Mutations in an antibody Fv modeled against the tautomerase PptA

The chemical problem at this site on PptA, a tautomerase from Eubacteriales, was to cover small nonpolar patches set among acidic and basic side chains on a largely helical surface. All structures were modeled, and every effect on binding is a prediction drawn from them rather than a measurement.

Target sequence: MKLDCQRREIMPHVEIKCFPGRTEEQKQICAEKLTEVVAETLGCRISSVSIAIREIAEEDWKTEVWDREIVPAGENLYKKPGYSYE

Starting Fv: VH: QVQLTESGPGLVAPSQSLSITCTVSGFGYDILGVHWVRQPPGKGLEWLVVIMLLGNKHYNSALKSRLSISKDNSKSQVFLKMNSLQTDDTAMYYCARGPAMGYWGQGTTLTVSS VL: DIELTQSPATLSVTPGDSVSLSCRASQSEDGEFHWYQQKSHESPRLLIKYISILESGIPSRFSGSGSGTDFTLSINSVETEDFGMYFCQQEPFFTGTFGGGTKLEIK

In silico complex, binder last:
């Protein structure tokens, strides 16, 4: 039996940026579900996953997220948004 | 709060199958990783199986050939089946929510006897 | 497969004593180690998760430590409600293994 072929750690960190307005309960549930999805699909231990949730004001979204992270991601953007600032 | 409740047959004859249900209730929760754990009278805990959010399953390797697990998210229920029961399968059967099992049901007793 | 050896099997103490319960794993699995309490006729209760993180609602007299294959649950000044069974668990990659348990009983 091959028991340890998937034991190499990959240490996933997920940061969600979103507008304000979510409750702490919503954030906690989101983090718990994402942890299982990430660990299972990327093949790591639950304890290796970290989830952070940062609120970004709507007026700062273009400069802090769109321009800084989404556009520059290029081929690393595995899911594209359905909006743009054009 | 999350609550788990096991229901099962209580008494089963040797060589038959166990079928037990874990019902998960509580505000705001889907079925996240649900584990089955058993405890023979006067003995320790034995982990059996887990079914994860996305439906993937992981088994105690010693018991895998006799175990199956499934779930129905619309009813918030997890189903455990164990085949070829023998008297040493007599135990309290718990469902628990993990990882790190912070929520446990009260357990349901299975007695395997003729 | 991972085996967990708990020692001692039984620990007899007087309320107010401080105690340590030992768990040794056959393999090292960083961050996947938990402690549970089970009182008579009750379901297990999570005390410590991921070696040293105290579960919400658990008194601060409980603490966990360890690394590699050697892990310890400590109870500072045992109270009468603390008597019962204690189990360690290692849970790598969604599977779980429990130790055989330590019974904490009144001397």
């Amino acid at each position: 039996m091959k028991l340890d072929c998937q034991r190499r750690e990959i240490m996933p960190h997920v940061e969600i940026k979103c507008f304000p307005g979510r409750t702490e309960e919503q954030k906690q549930i989101c983090a718990e579900k994402l942890t299982e999805v990430v660990a299972e699909t990327l093949g790591c231990r639950i304890s290796s996953v970290s989830i952070a949730i940062r609120e970004i004001a709507e007026e700062d979204w273009k400069t802090e997220v769109w321009d800084r992270e989404i556009v520059p991601a290029g081929e690393n953007l595995y899911k594209k948004p359905g909006y743009s600032y054009e | 709060q999350v609550q788990l409740t096991e229901s099962g047959p209580g008494l089963v004859a040797p060589s038959q199958s166990l079928s037990i249900t874990c019902t998960v209730s509580g505000f705001g929760y889907d079925i996240l990783g649900v584990h089955w754990v058993r405890q023979p009278p006067g003995k320790g805990l034995e982990w059996l199986v887990v079914i994860m959010l996305l439906g993937n399953k992981h088994y105690n390797s010693a018991l895998k050939s006799r175990l199956s697990i499934s779930k129905d998210n619309s009813k918030s229920q997890v189903f455990l089946k164990m085949n070829s029961l023998q008297t040493d399968d007599t135990a309290m059967y718990y469902c628990a929510r993990g990882p790190a099992m912070g929520y446990w049901g009260q357990g349901t007793t299975l007695t395997v006897s003729s | 497969d991972i085996e967990l050896t708990q020692s001692p099997a039984t620990l007899s103490v007087t309320p107010g004593d401080s105690v340590s319960l030992s768990c040794r794993a056959s393999q090292s699995e960083d961050g996947e180690f938990h402690w549970y309490q089970q009182k008579s006729h009750e379901s297990p209760r999570l005390l410590i998760k991921y070696i040293s993180i105290l579960e919400s609602g658990i008194p601060s007299r409980f603490s966990g430590s360890g690394s590699g294959t050697d892990f310890t649950l400590s109870i500072n000044s045992v109270e009468t409600e603390d008597f019962g069974m204690y189990f360690c668990q290692q849970e790598p990659f969604f599977t779980g293994t429990f130790g055989g348990g330590t019974k904490l009983e009144i001397k």

HC and LC denote the antibody's heavy and light chains, each numbered sequentially; residues without either label belong to the target. Initially, the HC loops lay along K33, E36, V37 and E40 and reached I46, while the LC loops met A39, R45, I46 and S47. Each round was compared with the parent sequence, the best design up to that point.

Round 1. Mutating HC L to E at position 54, N to S at 56 and R to Y at 97, with LC P to L at 92, gave a design that ranked lower. It had no reliable pose. HC L54 had covered V37 and HC N56 had hydrogen-bonded to E40, so placing an acid near E40 while shortening its partner may have hurt.

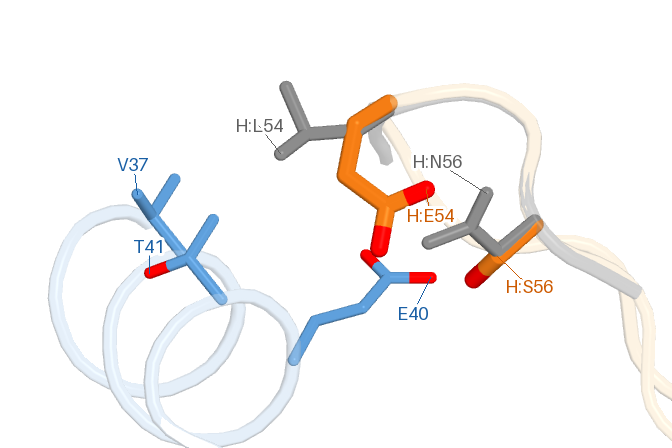
HC L54E and N56S near V37, E40 and T41, overlaid on the parent's pose, with old side chains gray, new ones orange and target residues blue. The close-ups each come from a single predicted structure, whose polar contacts are dashed; the text goes by what most predictions agree on, which may be fewer bonds.

Round 2. LC E to D at position 32 and P to D at 92 came out ahead in the prediction and were carried forward. LC D32 kept a hydrogen bond to S47 but lost the packing on R45. LC D92, replacing a proline without stable contacts, formed a salt bridge to R45 as LC E29 lost its own.

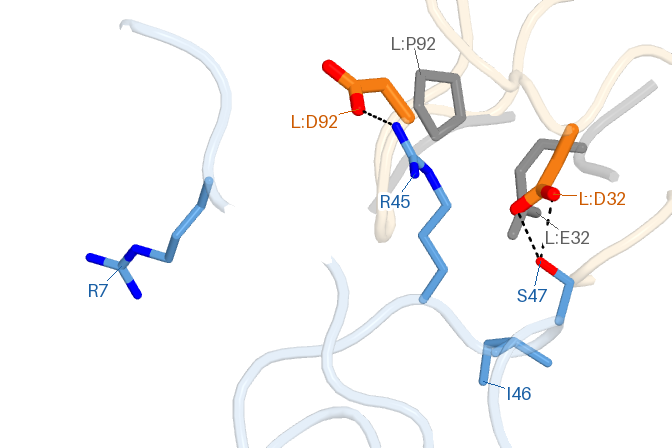
LC E32D and P92D with R7, R45, I46 and S47.

Round 3. HC G to S at position 28 and H to A at 58, with LC F to G at 93, underperformed in silico. The model settled on no clear pose. The mutations removed both the HC H58 hydrogen bond to E40 and the ring that had rested on C44 and R45.

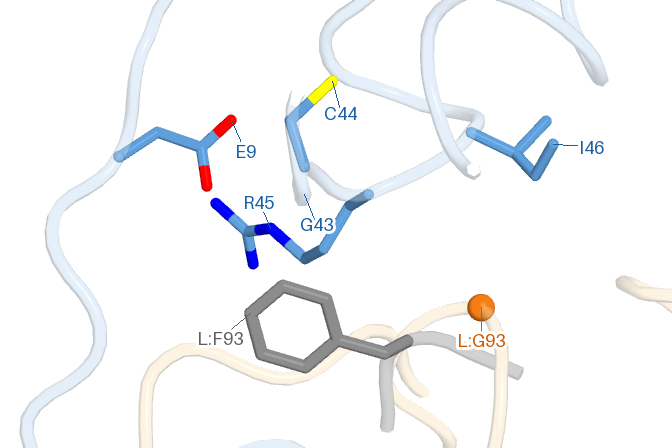
LC F93G with G43, C44 and R45.

Round 4. Four HC mutations, L to P at position 32, G to M at 33, M to L at 52 and P to L at 99, were predicted to bind better and were retained. HC M33 preserved the backbone hydrogen bond to E36 and added packing on E36 and I46. HC L99 extended from I46 to E32 and T35. HC P32 kept only K33, and HC L52 shifted from E36 to E40. Fuller nonpolar coverage probably helped, though no mutation was tested alone.

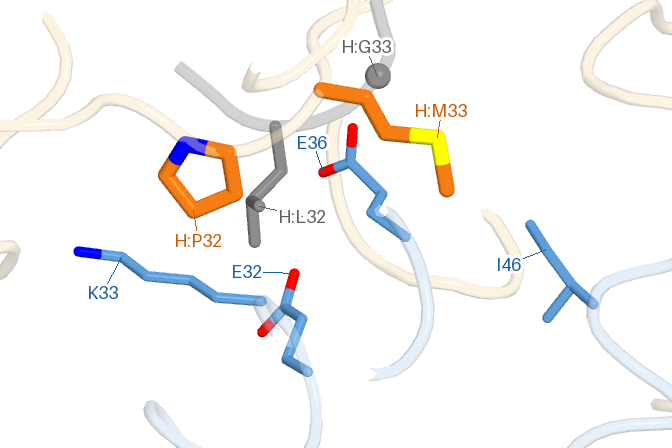
HC L32P and G33M with E32, K33, E36 and I46.

Round 5. HC M to Y at position 33 with LC D to Q at 92 ranked far lower, without a dependable pose. A rigid ring may not have fitted where methionine lay against E36 and I46. Glutamine also lacked the charge of LC D92, which in this parent paired with R7.

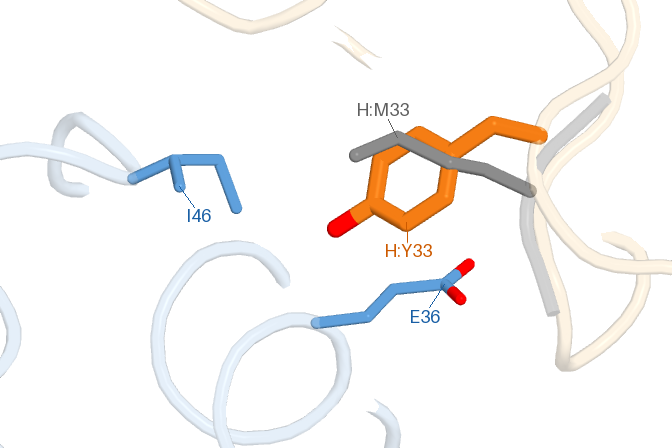
HC M33Y with E36 and I46.

Round 6. HC D to W at position 30 and L to I at 53, with LC D to W at both 30 and 32, were computed to be strongly unfavorable. No convincing pose emerged. The aspartates had hydrogen-bonded to K33, R45 and S47, and HC L53 had met K33 and E36. Bulky indoles plausibly crowded these polar sites.

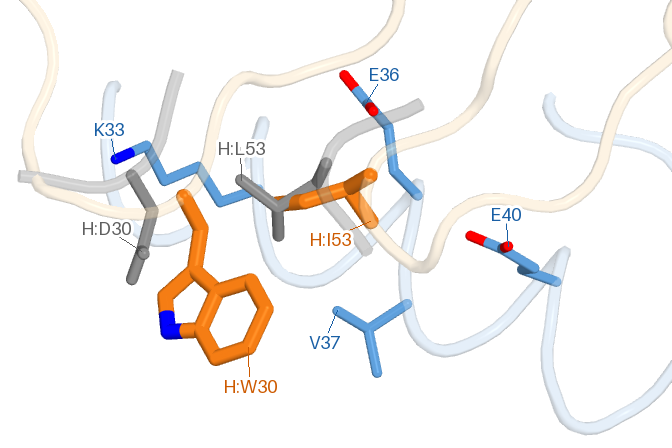
HC L53I and D30W with K33, E36, V37 and E40.

Round 7. HC L to V at position 99 with LC D to Q at 30 came out far behind in the prediction. Valine still touched I46 but fell short of E32 and T35, a likely cost. LC Q30 maintained the backbone hydrogen bond to R45, while the LC D92 salt bridge to R7 disappeared.

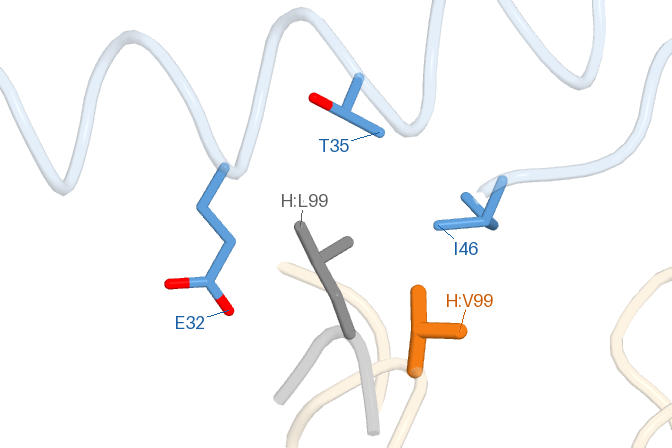
HC L99V with E32, T35 and I46.

Round 8. HC D to R at position 30 and L to Y at 54, with LC Y to R at 50 and D to W at 92, were predicted to bind much worse. The complex could not be modeled with confidence. Acids near K33 and R7 were removed, possibly spoiling the charge match, and the residues covering V37 and S47 were replaced.

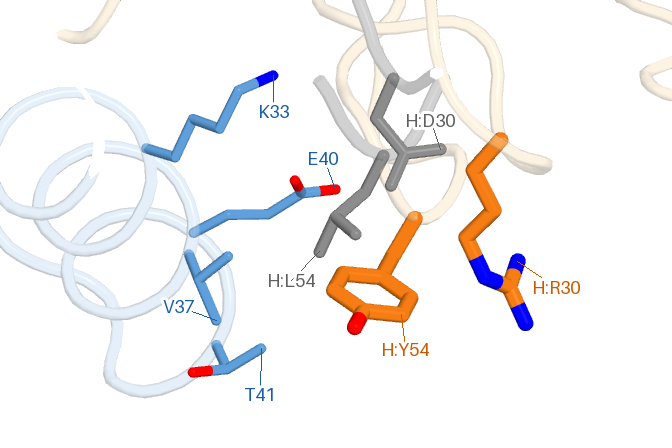
HC L54Y and D30R with K33, V37, E40 and T41.

Round 9. HC G to P at position 28 and G to E at 102, with LC F to Y at 93, outperformed the parent sequence in silico and replaced it. HC P28 gained packing on I29, and HC F27 on K33. Where phenylalanine had met only R7, LC Y93 also reached L3 and G43 and hydrogen-bonded to the E40 backbone, presumably through its hydroxyl. HC E102 made no lasting contact.

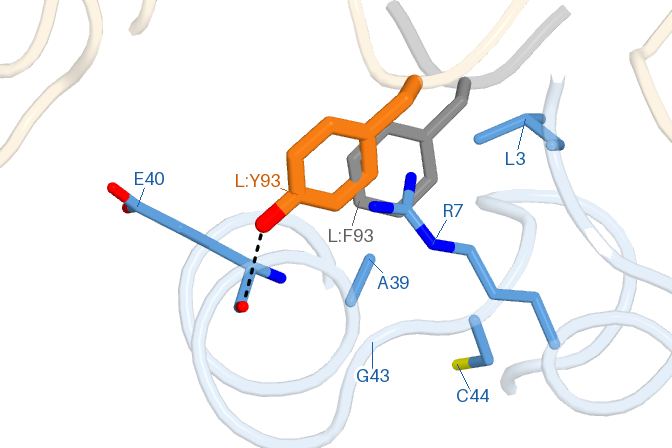
LC F93Y with L3, R7, E40 and G43.

Round 10. HC R to I at position 97 with LC Y to M at 93 ranked lower. Isoleucine could not reproduce the salt bridge from HC R97 to E32. Methionine kept only G43, giving up L3, R7 and the E40 backbone. Either loss could have contributed.

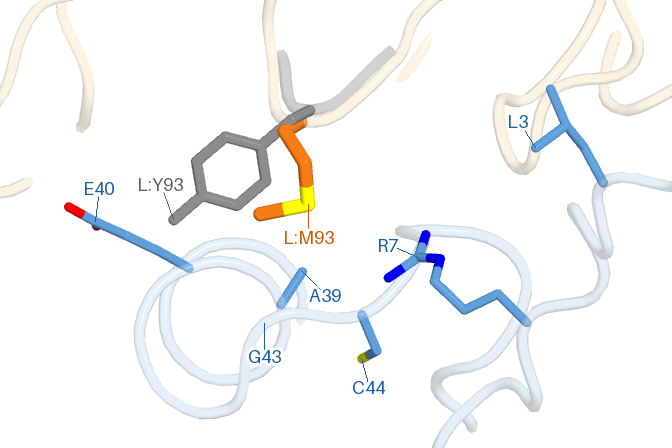
LC Y93M with L3, R7, E40 and G43.

Round 11. HC F to E at position 27 and L to W at 52 underperformed badly in silico. Glutamate only grazed K33, where the ring had covered both I29 and K33. Tryptophan spread from E40 onto E36, A39 and I46, but the pose moved and LC F94 lost A39 and E40, suggesting competition for the same surface.

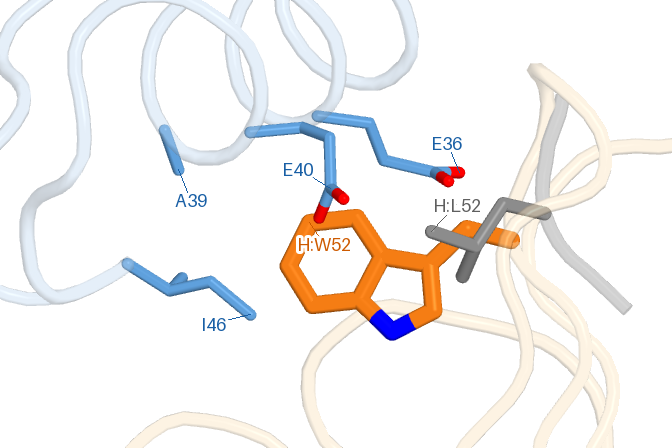
HC L52W with E36, A39, E40 and I46.

Round 12. HC F to R at position 27, with LC Q to W at 27 and F to Y at 94, was computed to be unfavorable. HC R27 traded packing on I29 and K33 for a salt bridge to E25. LC Y94 kept I46 but exchanged packing on A39 and E40 for a hydrogen bond to the E40 backbone, and LC W27 stayed clear of the target. The new polar contacts apparently did not repay the lost packing.

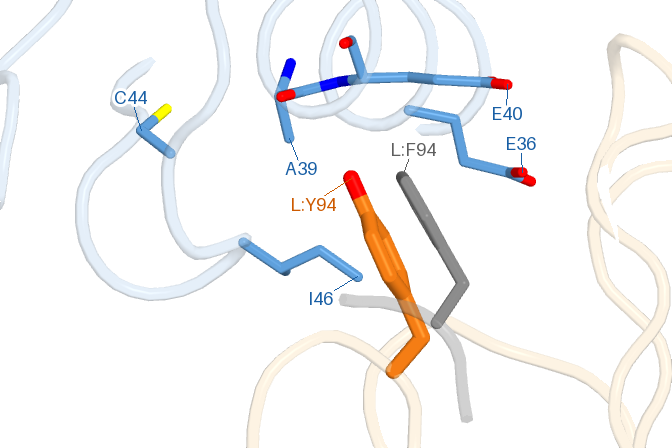
LC F94Y with A39, E40 and I46.

Round 13. HC Y to G at position 29 with LC D to N at 92 ranked higher and became the parent sequence. Both residues at HC 29 merely brushed K33, and neither residue at LC 92 held a stable contact in these models. HC P32 lost its packing on E32. The contacts did not explain the gain.

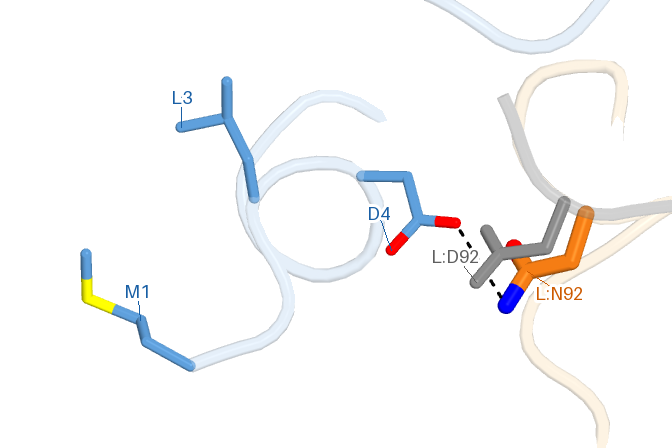
LC D92N with M1, L3 and D4.

Round 14. Three LC mutations, Q to D at position 27, Y to K at 93 and F to Y at 94, came out behind in the prediction. LC K93 lost the hydrogen bond to the E40 backbone, and LC Y94 made one at the expense of packing on A39 and E40. LC D27 made no stable contact, while LC D32 loosened from S47 and paired with R45.

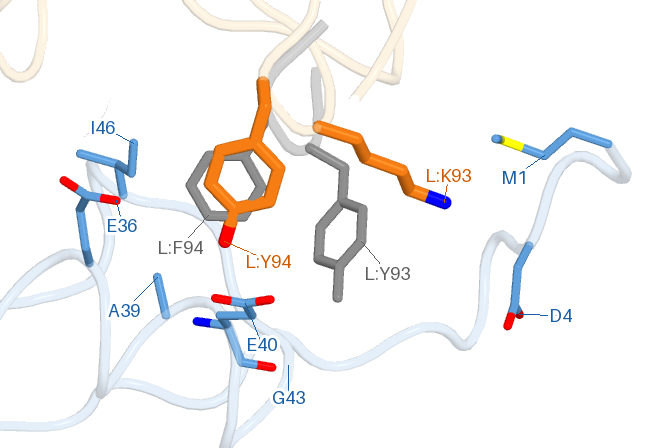
LC F94Y and Y93K with A39, E40, G43 and I46.

Round 15. HC F to Q at position 27 and L to G at 99, with LC Y to H at 93, ranked far lower. The two HC positions were left with only glancing contacts where they had packed on I29, K33, E32, T35 and I46. Histidine did not maintain the bond to the E40 backbone.

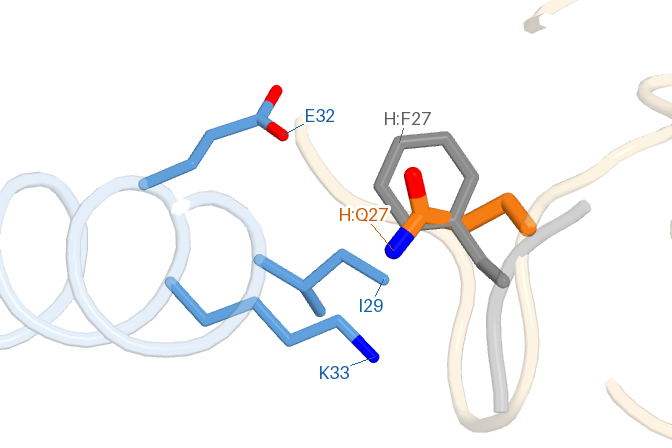
HC F27Q with I29, E32 and K33.

Round 16. HC L to F at position 99 with LC N to K at 92 was predicted to bind much worse. Phenylalanine met E32, T35 and I46 just as leucine had, and LC 92 remained out of contact. However, LC D32 lost contacts with S47, and LC Y93 its bond to E40, suggesting that the ring or the added charge disturbed the LC side.

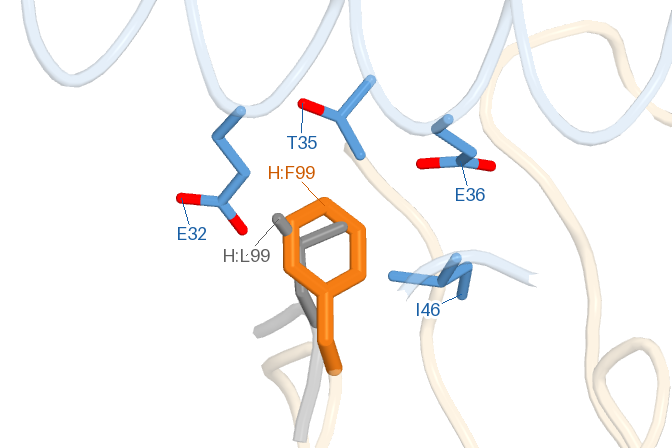
HC L99F with E32, T35 and I46.

Round 17. HC P to D at position 28 and L to Y at 99 were computed to be strongly unfavorable. HC D28 kept the backbone hydrogen bond to K33 but lost I29. Tyrosine retained leucine's contacts and added a bond to the E32 backbone, yet LC D32 again loosened from S47, consistent with a ring being too large at HC 99.

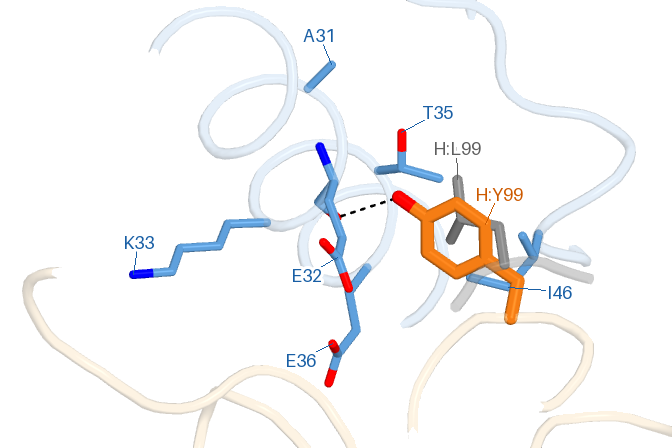
HC P28D and L99Y were combined, and L99Y is shown with E32, T35 and I46.

The best design was that of round 13, which also carried mutations from rounds 2, 4 and 9. It ranked far higher than the starting Fv and had a confidently predicted interface.

Final Fv: VH: QVQLTESGPGLVAPSQSLSITCTVSGFPGDIPMVHWVRQPPGKGLEWLVVILLLGNKHYNSALKSRLSISKDNSKSQVFLKMNSLQTDDTAMYYCARGLAMEYWGQGTTLTVSS VL: DIELTQSPATLSVTPGDSVSLSCRASQSEDGDFHWYQQKSHESPRLLIKYISILESGIPSRFSGSGSGTDFTLSINSVETEDFGMYFCQQENYFTGTFGGGTKLEIK

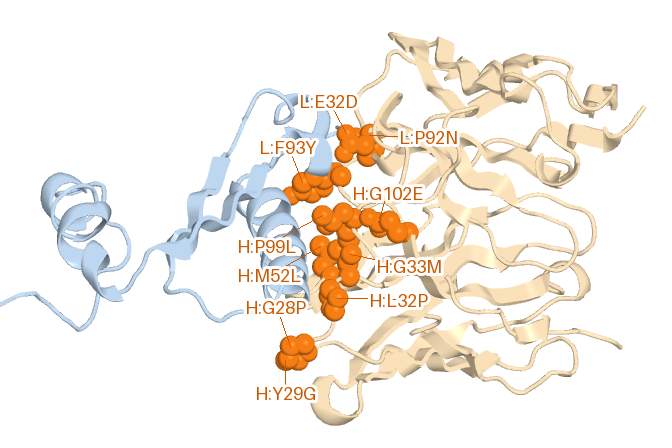
The final complex, with the target pale blue, the Fv pale orange and side chains differing from the start as orange spheres.

The predictions favored nonpolar side chains of fitting size, although mutations always came in groups and individual preferences remain inferences. These were HC F27 and P28 over I29, flexible HC M33 against E36, leucines at HC 52 to 54 along K33, V37 and E40, and LC F94 over A39, E40 and I46. HC 99 appeared to need leucine's reach across E32, T35 and I46, since designs with smaller or aromatic residues there ranked lower. The favored polar partners were HC R97 for E32, HC N56 for E40, LC Y93 for the E40 backbone and LC D32 for S47, supported by backbone hydrogen bonds to K33, E36 and R45. The predictions argued against polar replacements for HC F27, larger rings at HC 33 or 52, tryptophans in place of the interface aspartates, and trading established packing for a new hydrogen bond or salt bridge.